# Mutating a minibinder against UPF0250 protein AQUSIP_18180

The target is the bacterial UPF0250 protein AQUSIP_18180.

Target sequence: MTDKTIPPEESLLKFPCDFTLKVFGLSTDEFESAVLTIVHKHAPNLSGRAIQSRASQNGKYLALTITVHVESREQLDNIYRDLSSSPHVIMAL

Starting binder sequence: QKLFRFSIDDVEELIDLIEEERGVKDRDSFFELVERKFERYARRGNPRFRSFARAFREFKARR

Backbone model:
Amino acid sequence: MTDKTIPPEESLLKFPCDFTLKVFGLSTDEFESAVLTIVHKHAPNLSGRAIQSRASQNGKYLALTITVHVESREQLDNIYRDLSSSPHVIMAL
Amino acid sequence: QKLFRFSIDDVEELIDLIEEERGVKDRDSFFELVERKFERYARRGNPRFRSFARAFREFKARR
Repeated sequence: MTDKTIPPEESLLKFPCDFTLKVFGLSTDEFESAVLTIVHKHAPNLSGRAIQSRASQNGKYLALTITVHVESREQLDNIYRDLSSSPHVIMAL
Repeated sequence: QKLFRFSIDDVEELIDLIEEERGVKDRDSFFELVERKFERYARRGNPRFRSFARAFREFKARR
């Protein structure tokens, strides 16, 4: 299976832009910390952007919504690569 | 259980959260996307995504 399809929300991106990451994992401090460390590594001005969270119905899982300012596709791809490699991240959209 | 050993109930809870966050209109297309992402990550050798992909297929079959 070739993966030539970009998720719809990414297909027409023009850089620089503000991009919204949605990241999912267990509802733990370790998950939140891991995600923020990864995002801050690639987007160090994160403090000016909203970080929102939402727990699943029984509170087991957490969705983090993180708006990042990205200068390039490469920067965005590096964030997704690191998120997909993290043992704490179940899914990044 | 291990960090990413998933039951069908776990998959249901997680999928409902993702659907709420994304605003899904076509559930079949959404399920295909989720499955492809986890299968791709599982092929890269991450065993926790293999556990989810397996449980997700069972969840889909029951719905």

All structures and binding outcomes here are computer predictions, not measurements.

1. With Lys37Asn + Phe49Val included, the binder is predicted to outbind its parent sequence, the starting design. In the binder's second helix, Asn37 lies against target Met91 and Leu93, as the lysine did. In the third helix, Val49 keeps the phenylalanine's contact with target Ile90. Elsewhere, binder Asp10 gains a backbone hydrogen bond to target Tyr61, while binder Arg48 loses its bond to the backbone of target Ser86. Smaller, uncharged side chains may fit this hydrophobic strand more easily, though neither mutation is tested alone. Both are carried forward.

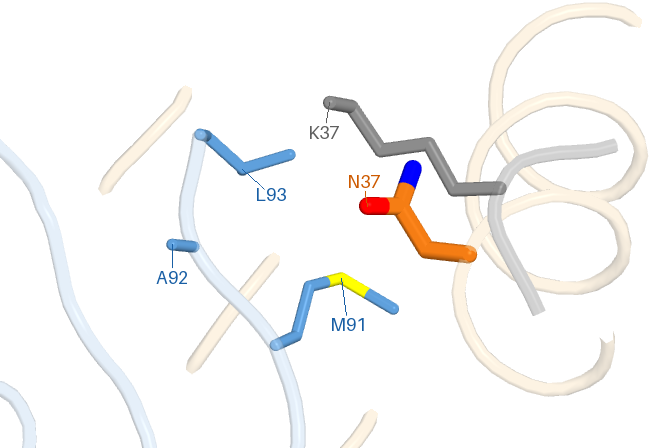
Lys37Asn beside target Met91, Ala92 and Leu93, with the old side chain in gray, the new one in orange and target residues in blue. Only one of the repeated predictions is pictured each time, with dashes for its possible hydrogen bonds; only those that persist from model to model count as bonds in the text.

2. Asp10Met + Glu13Thr is likely a major setback for predicted binding. Both positions lie in the binder's first helix. In the parent sequence, Asp10 forms a salt bridge with target Lys60, and Glu13 hydrogen-bonds to target Ser56 and Asn58 and to the loop backbone from Asn58 to Lys60. A carboxylate is a good partner for exposed backbone amides. Threonine is shorter and neutral, and methionine cannot form a salt bridge. The variant cannot be placed reliably on the target, so the loss of this polar anchor is an inference. Neither mutation is kept.

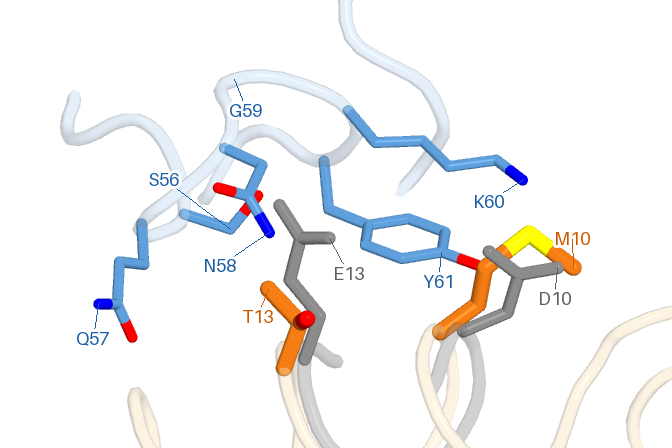
Glu13Thr and Asp10Met near target Ser56 through Tyr61, with the variant superimposed on the earlier design's pose.

3. Phe6Leu + Glu21Arg on the binder: predicted binding is down against the parent sequence. Binder Phe6, in the opening loop, only grazes target Tyr61. Glu21, in the first helix, is much more involved, forming salt bridges with target Lys22 and Arg54 and a hydrogen bond to target Thr65. An arginine here would bring positive charge to an already positive patch. Repulsion is a plausible cause, but the variant's pose is uncertain and Phe6Leu may contribute. The parent sequence stands.

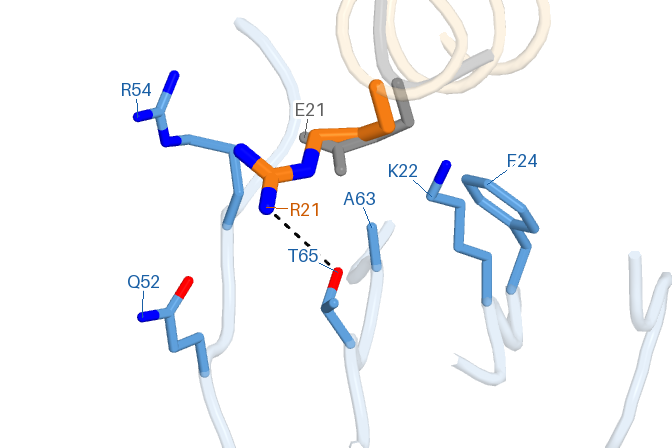
Glu21Arg among target Lys22, Phe24, Arg54 and Thr65.

4. In terms of predicted binding, Glu20Arg + Arg22Met + Glu32Asp + Val49Leu is an improvement over the parent sequence. In the binder's first helix, Met22 keeps the arginine's contact with target Leu93 and also reaches target Lys22, which may prefer a neutral neighbour. Binder Arg20 looks less favorable, since it replaces a salt bridge to target Arg54 with a like charge. Binder Asp32 has no lasting contact, and Leu49 only brushes target Ile90 and Met91, while binder Phe52 now meets that methionine. No single mutation can take the credit, but the set evidently absorbs the loss of a salt bridge. All four are carried forward.

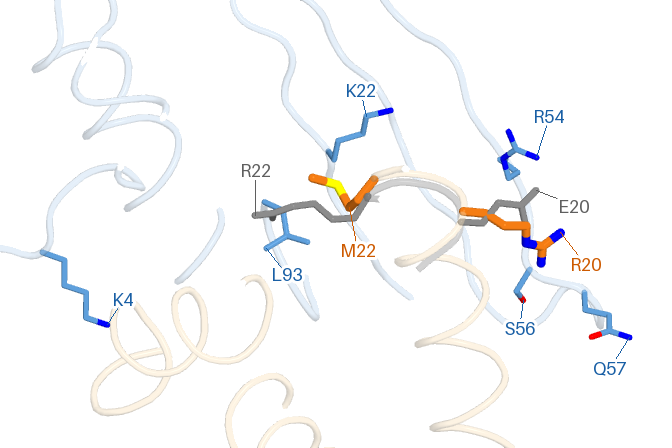
Arg22Met and Glu20Arg with target residues including Lys22, Arg54 and Leu93.

5. After Arg44Lys + Glu58Ala, the binder is expected to gain affinity over the parent sequence. Position 44 is in the binder's second helix and position 58 in its third, and neither holds a steady contact with the target before or after. Lysine preserves the positive charge, while alanine removes a negative one and generally favors helices. The contacts do not explain the gain. Both mutations join the parent sequence.

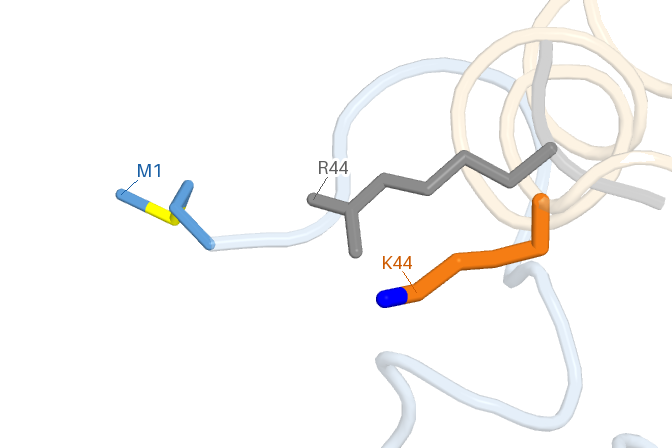
Arg44Lys shown with target Met1.

6. As long as Glu39Arg is the only mutation added, the binder is predicted to fall far short of the parent sequence. This charge reversal lies in the second helix, where neither side chain engages the target consistently. Farther along the binder, loop residue Asn46 loses its hydrogen bond to the backbone of target Ser84. That suggests an indirect effect on how the binder sits, although no contact at position 39 accounts for it. The parent sequence is unchanged.

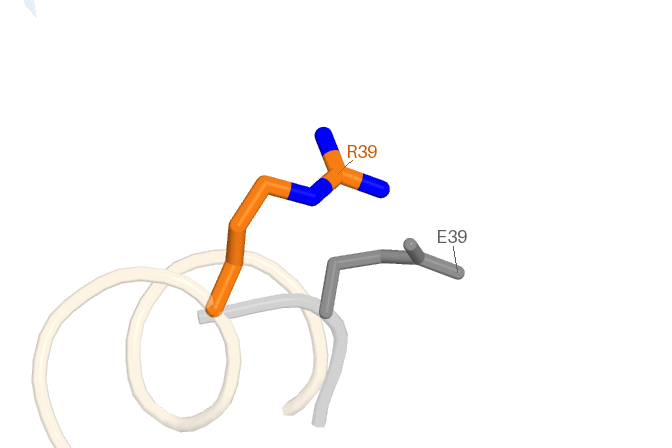
Glu39Arg, with the old binder superimposed on the new pose and no target residue near enough to draw.

7. Arg20Leu is likely a setback for modelled binding. Binder Arg20 rests against target Arg54 despite their shared charge, and in the parent sequence it also hydrogen-bonds to the backbone of target Ala55. Leucine keeps the Arg54 contact and removes the like charge, but its side chain cannot make that bond. Binder Asn37 also loses its hold on target Ala92 and Leu93, and binder Tyr41 leaves target Tyr80. A long polar side chain may matter more here than avoiding repulsion. Arg20 stays.

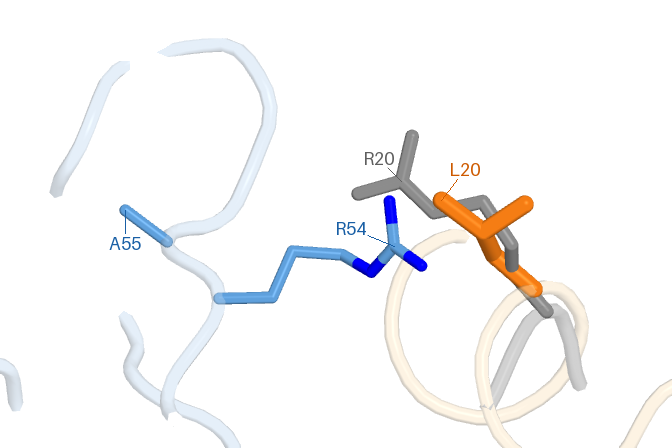
Arg20Leu next to target Arg54 and Ala55.

8. Lys44Leu on the binder: computed binding is down relative to the parent sequence. The lysine has no persistent partner on the target, and the leucine merely skims Ser84 and Ser85 on a target helix. Meanwhile, binder Tyr41 loses its contact with target Tyr80. One reading is that, in this setting, the leucine buries too little surface to repay putting a hydrophobic group on the rim of the interface. The parent sequence remains as it is.

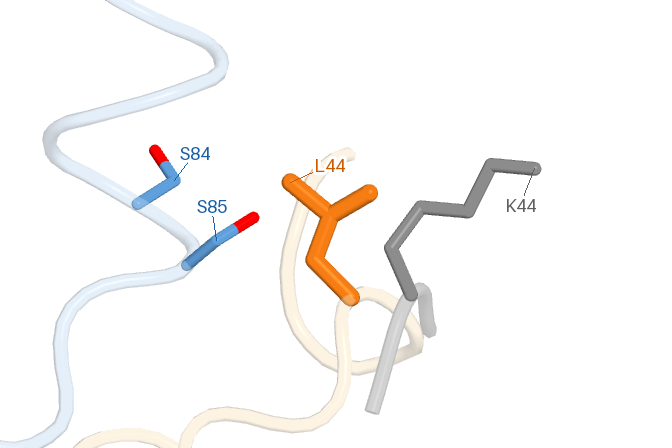
Lys44Leu alongside target Ser84 and Ser85.

9. In terms of modelled binding, Leu3Ala + Leu14Ile + Ser29Ala + Asn37His is a step backward from the parent sequence. Binder positions 3 and 29 have no stable target contact in either form. Ile14, in the first helix, meets target Tyr61 and Ile90 just as leucine does. Binder His37 preserves the contacts with target Met91 and Leu93 and the hydrogen bond to the backbone of target Ala92, and it also presses against that alanine. Isoleucine's lower helix propensity or histidine's bulk could be costly, but the contacts single out no cause. All four are dropped.

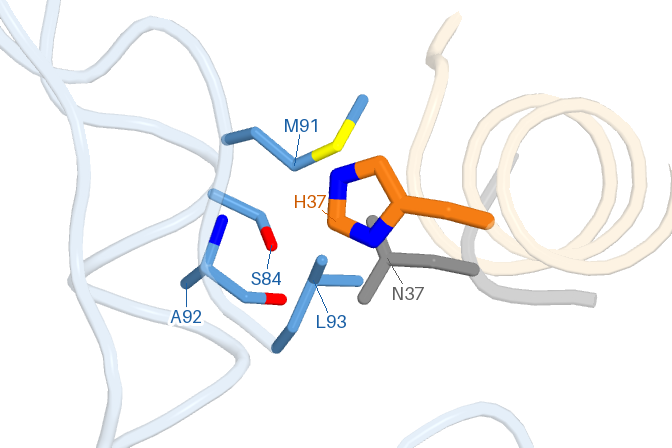
Asn37His with target Ser84, Met91, Ala92 and Leu93.

10. After Glu39Arg + Lys44Leu, the binder is predicted to lose affinity relative to the parent sequence. Binder Arg39 again finds no steady partner, while Leu44 now sits against target Ser84. The loss is milder than with Glu39Arg alone in trial 6, so the leucine seems to offset part of that cost, perhaps through this contact. The effects of the two mutations are therefore not simply additive. The parent sequence is retained.

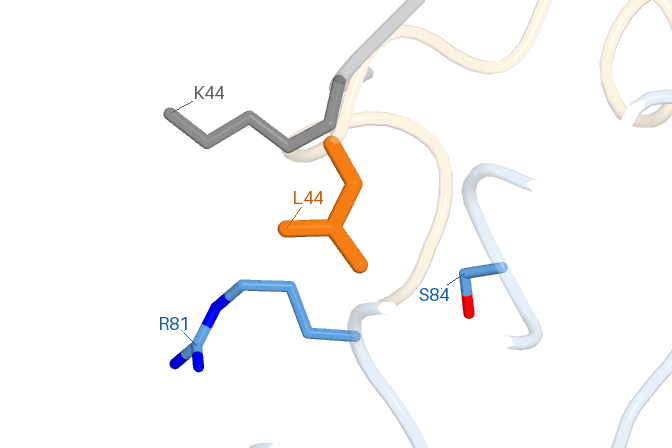
Lys44Leu near target Arg81 and Ser84.

11. With Arg27Lys + Glu39Arg + Lys44Leu included, the binder is expected to underperform the parent sequence by a wide margin. The only difference from trial 10 is Arg27Lys, a conservative exchange at a second-helix position with no lasting target contact. Binder Leu44 still meets target Ser84, but binder Phe38 loses target Met91, binder Tyr41 loses target Tyr80, and binder Asn46 loses its bond to the Ser84 backbone. This may reflect a shift of the second helix, though the contacts do not show how Lys27 would cause one. The variant is set aside.

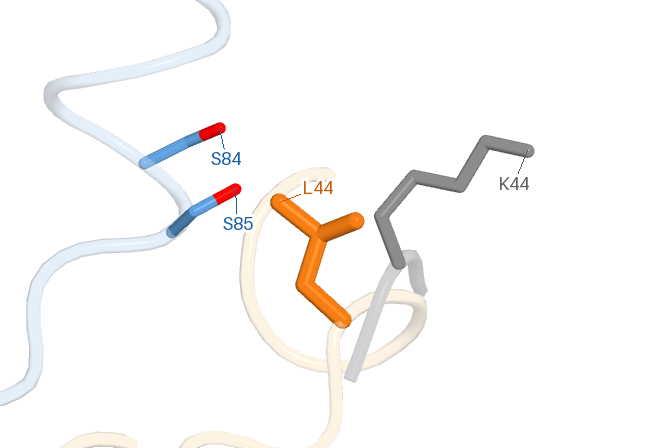
Lys44Leu beside target Ser84 and Ser85.

12. Arg40Glu + Asn46Met is likely a severe setback for computed binding. In the parent sequence, Arg40 on the second helix forms salt bridges with target Glu9 and Glu10, and binder Asn46 hydrogen-bonds to the backbone of target Ser84. Glutamate would face those acidic residues with a like charge, and methionine lacks the amide that lets asparagine bond to a backbone. Either change could be damaging, and the variant has no dependable pose in which to examine them. Neither is kept.

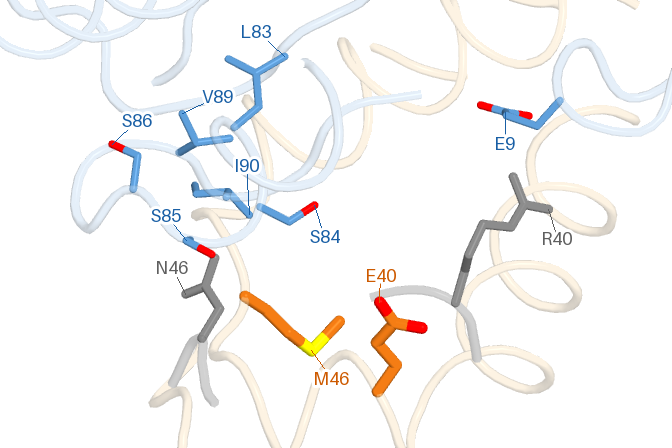
Asn46Met and Arg40Glu with target residues including Glu9, Ser84, Ser86 and Val89, the variant superimposed on the earlier design's pose.

13. Glu39Arg + Lys44Leu + Arg48Asn on the binder: predicted binding is up against the parent sequence. Trial 10 differs only in lacking Arg48Asn, so this mutation turns a loss into a gain in that background. Asn48, in the binder's third helix, keeps the arginine's hydrogen bond to the backbone of target Pro87. Binder Leu44 now lies against target Arg81 as well as Ser84, while binder Arg39 still has no regular partner. A shorter, neutral residue at position 48 may let this edge of the binder settle better against the target helix. All three mutations are carried forward.

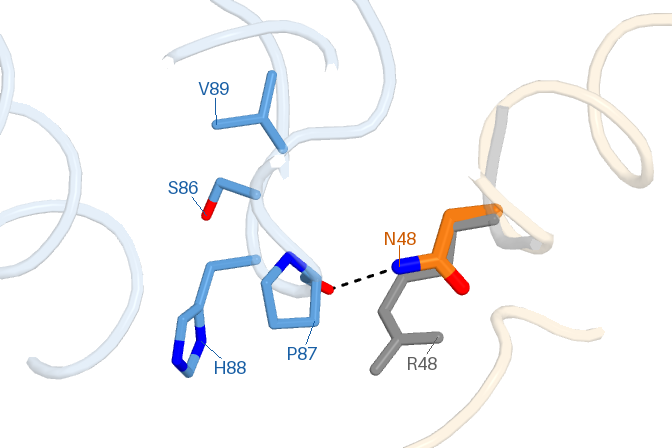
Arg48Asn beside target Ser86, Pro87, His88 and Val89.

14. In terms of expected binding, Phe4Gln + Arg20Glu + Ser29Ala + Phe30Leu is neither a gain nor a loss relative to the parent sequence. In the binder's opening loop, Phe4 touches target Leu26, His88 and Ile90, whereas glutamine retains only Leu26. Binder Glu20 restores the salt bridge with target Arg54, and binder Asn46 gains a hydrogen bond to the backbone of target Val89. Binder positions 29 and 30 make no sustained contact. Polar gains may balance the lost hydrophobic contact, or each change may matter little. None is carried forward.

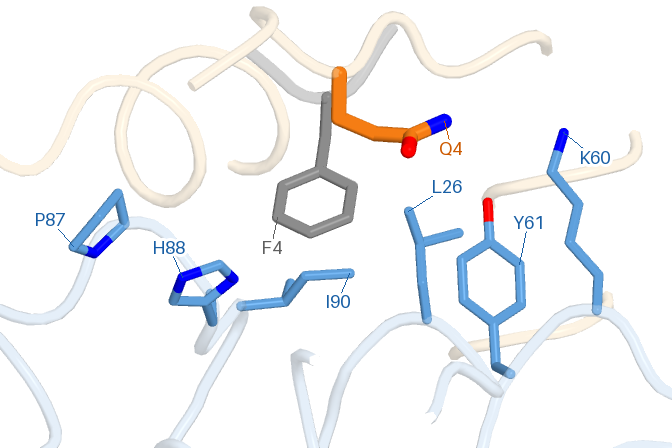
Phe4Gln among target residues including Leu26, His88 and Ile90.

15. After Asp10Gly + Leu17Met + Ile18Asp + Leu49Met, the binder is predicted to show a large loss in affinity relative to the parent sequence. Binder Leu17 normally nestles among target Phe24, Arg54, Ser56, Tyr61, Leu62 and Ala63, and its neighbour Ile18 also covers Phe24. Aspartate at position 18 would put a charge against that aromatic ring. Glycine at position 10 gives up the salt bridge to target Lys60 and tends to loosen a helix. Binder Leu49 has only glancing contacts to lose. With several plausible causes and no trustworthy pose, the blame cannot be assigned. The set is discarded.

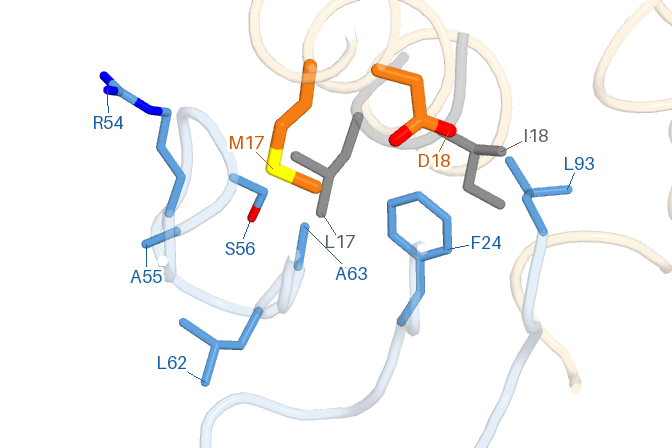
Leu17Met and Ile18Asp with target residues including Phe24, Arg54, Leu62 and Ala63.

16. As long as Phe4Leu is included, the binder is predicted to outbind the parent sequence. Leucine gives up the ring's contact with target His88 but keeps target Leu26 and Ile90, whereas the glutamine of trial 14 loses Ile90 too. Binder Asn46 gains a bond to the backbone of target Val89, although that also happens in trial 14 without a net benefit. A compact hydrophobic side chain may simply fit this aliphatic patch better than an aromatic one. The mutation is carried forward.

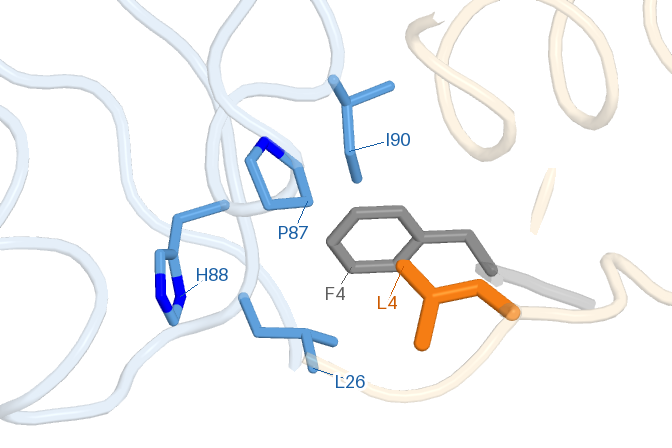
Phe4Leu with target Leu26, Pro87, His88 and Ile90.

17. Ile18Trp + Leu33Tyr is likely a large setback for predicted binding. Both bigger side chains reach more of the target. Binder Trp18 touches target Met91 as well as Phe24, and Tyr33, in the second helix, meets target Pro7 and Leu93, where leucine hardly reaches Leu93. However, binder Val34 and Phe52 both lose target Met91, and binder Gln1 loses target His88. The added bulk probably displaces existing packing, though the two mutations are not tested separately. Neither is kept.

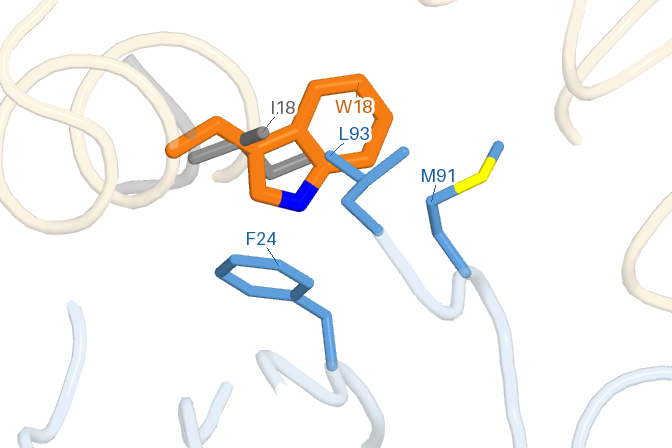
Ile18Trp against target Phe24, Met91 and Leu93.

The best design overall is the one from trial 16, which is predicted to bind far better than the start. Relative to the starting sequence, it carries Phe4Leu + Glu20Arg + Arg22Met + Glu32Asp + Lys37Asn + Glu39Arg + Arg44Leu + Arg48Asn + Phe49Leu + Glu58Ala.

Final binder sequence: QKLLRFSIDDVEELIDLIEREMGVKDRDSFFDLVERNFRRYARLGNPNLRSFARAFRAFKARR

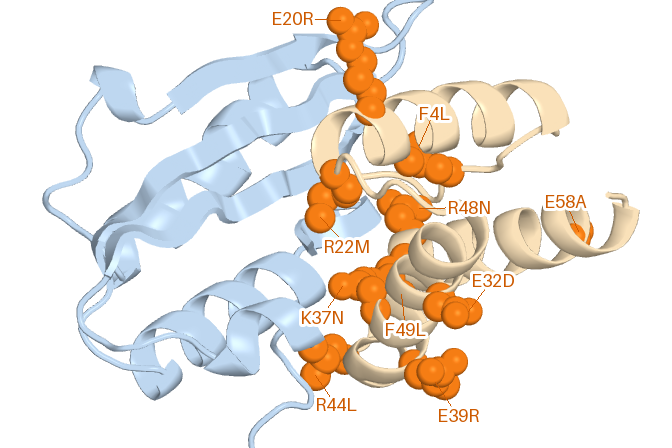
The whole final complex, with the target in pale blue, the binder in pale orange and the side chains that differ from the start as orange spheres.

Against this target, the predictions favor a hydrophobic centre built from side chains of moderate size. Binder Leu14, Leu17 and Ile18 cover the strand surface around target Phe24, Tyr61 and Ile90. Binder Val34, Phe38 and Phe52 gather around target Met91, and binder Met22 reaches target Lys22 and Leu93. At binder position 4, leucine is preferred to phenylalanine against target Leu26 and Ile90.

Around that centre, the predictions favor acidic residues on the first helix: Asp10 for target Lys60, Glu13 for the target loop from Ser56 to Lys60, and Glu21 for target Lys22 and Arg54. Support for these comes from their contacts and from grouped mutations. Binder position 20 appears to accept a long polar side chain of either charge, while leucine does worse than arginine. Asparagines at binder positions 37, 46 and 48 supply hydrogen bonds to the target backbone between Ser84 and Ala92. Binder Arg39 and Leu44 are part of a predicted gain only when Asn48 accompanies them.

The predictions disfavor variants that remove or reverse the acidic anchors, put charge or large rings at binder position 18 alongside other changes, or replace binder Arg40 and Asn46 with glutamate and methionine. They also call for care at binder positions 27 and 39, where a mutation can be costly without any steady contact with the target.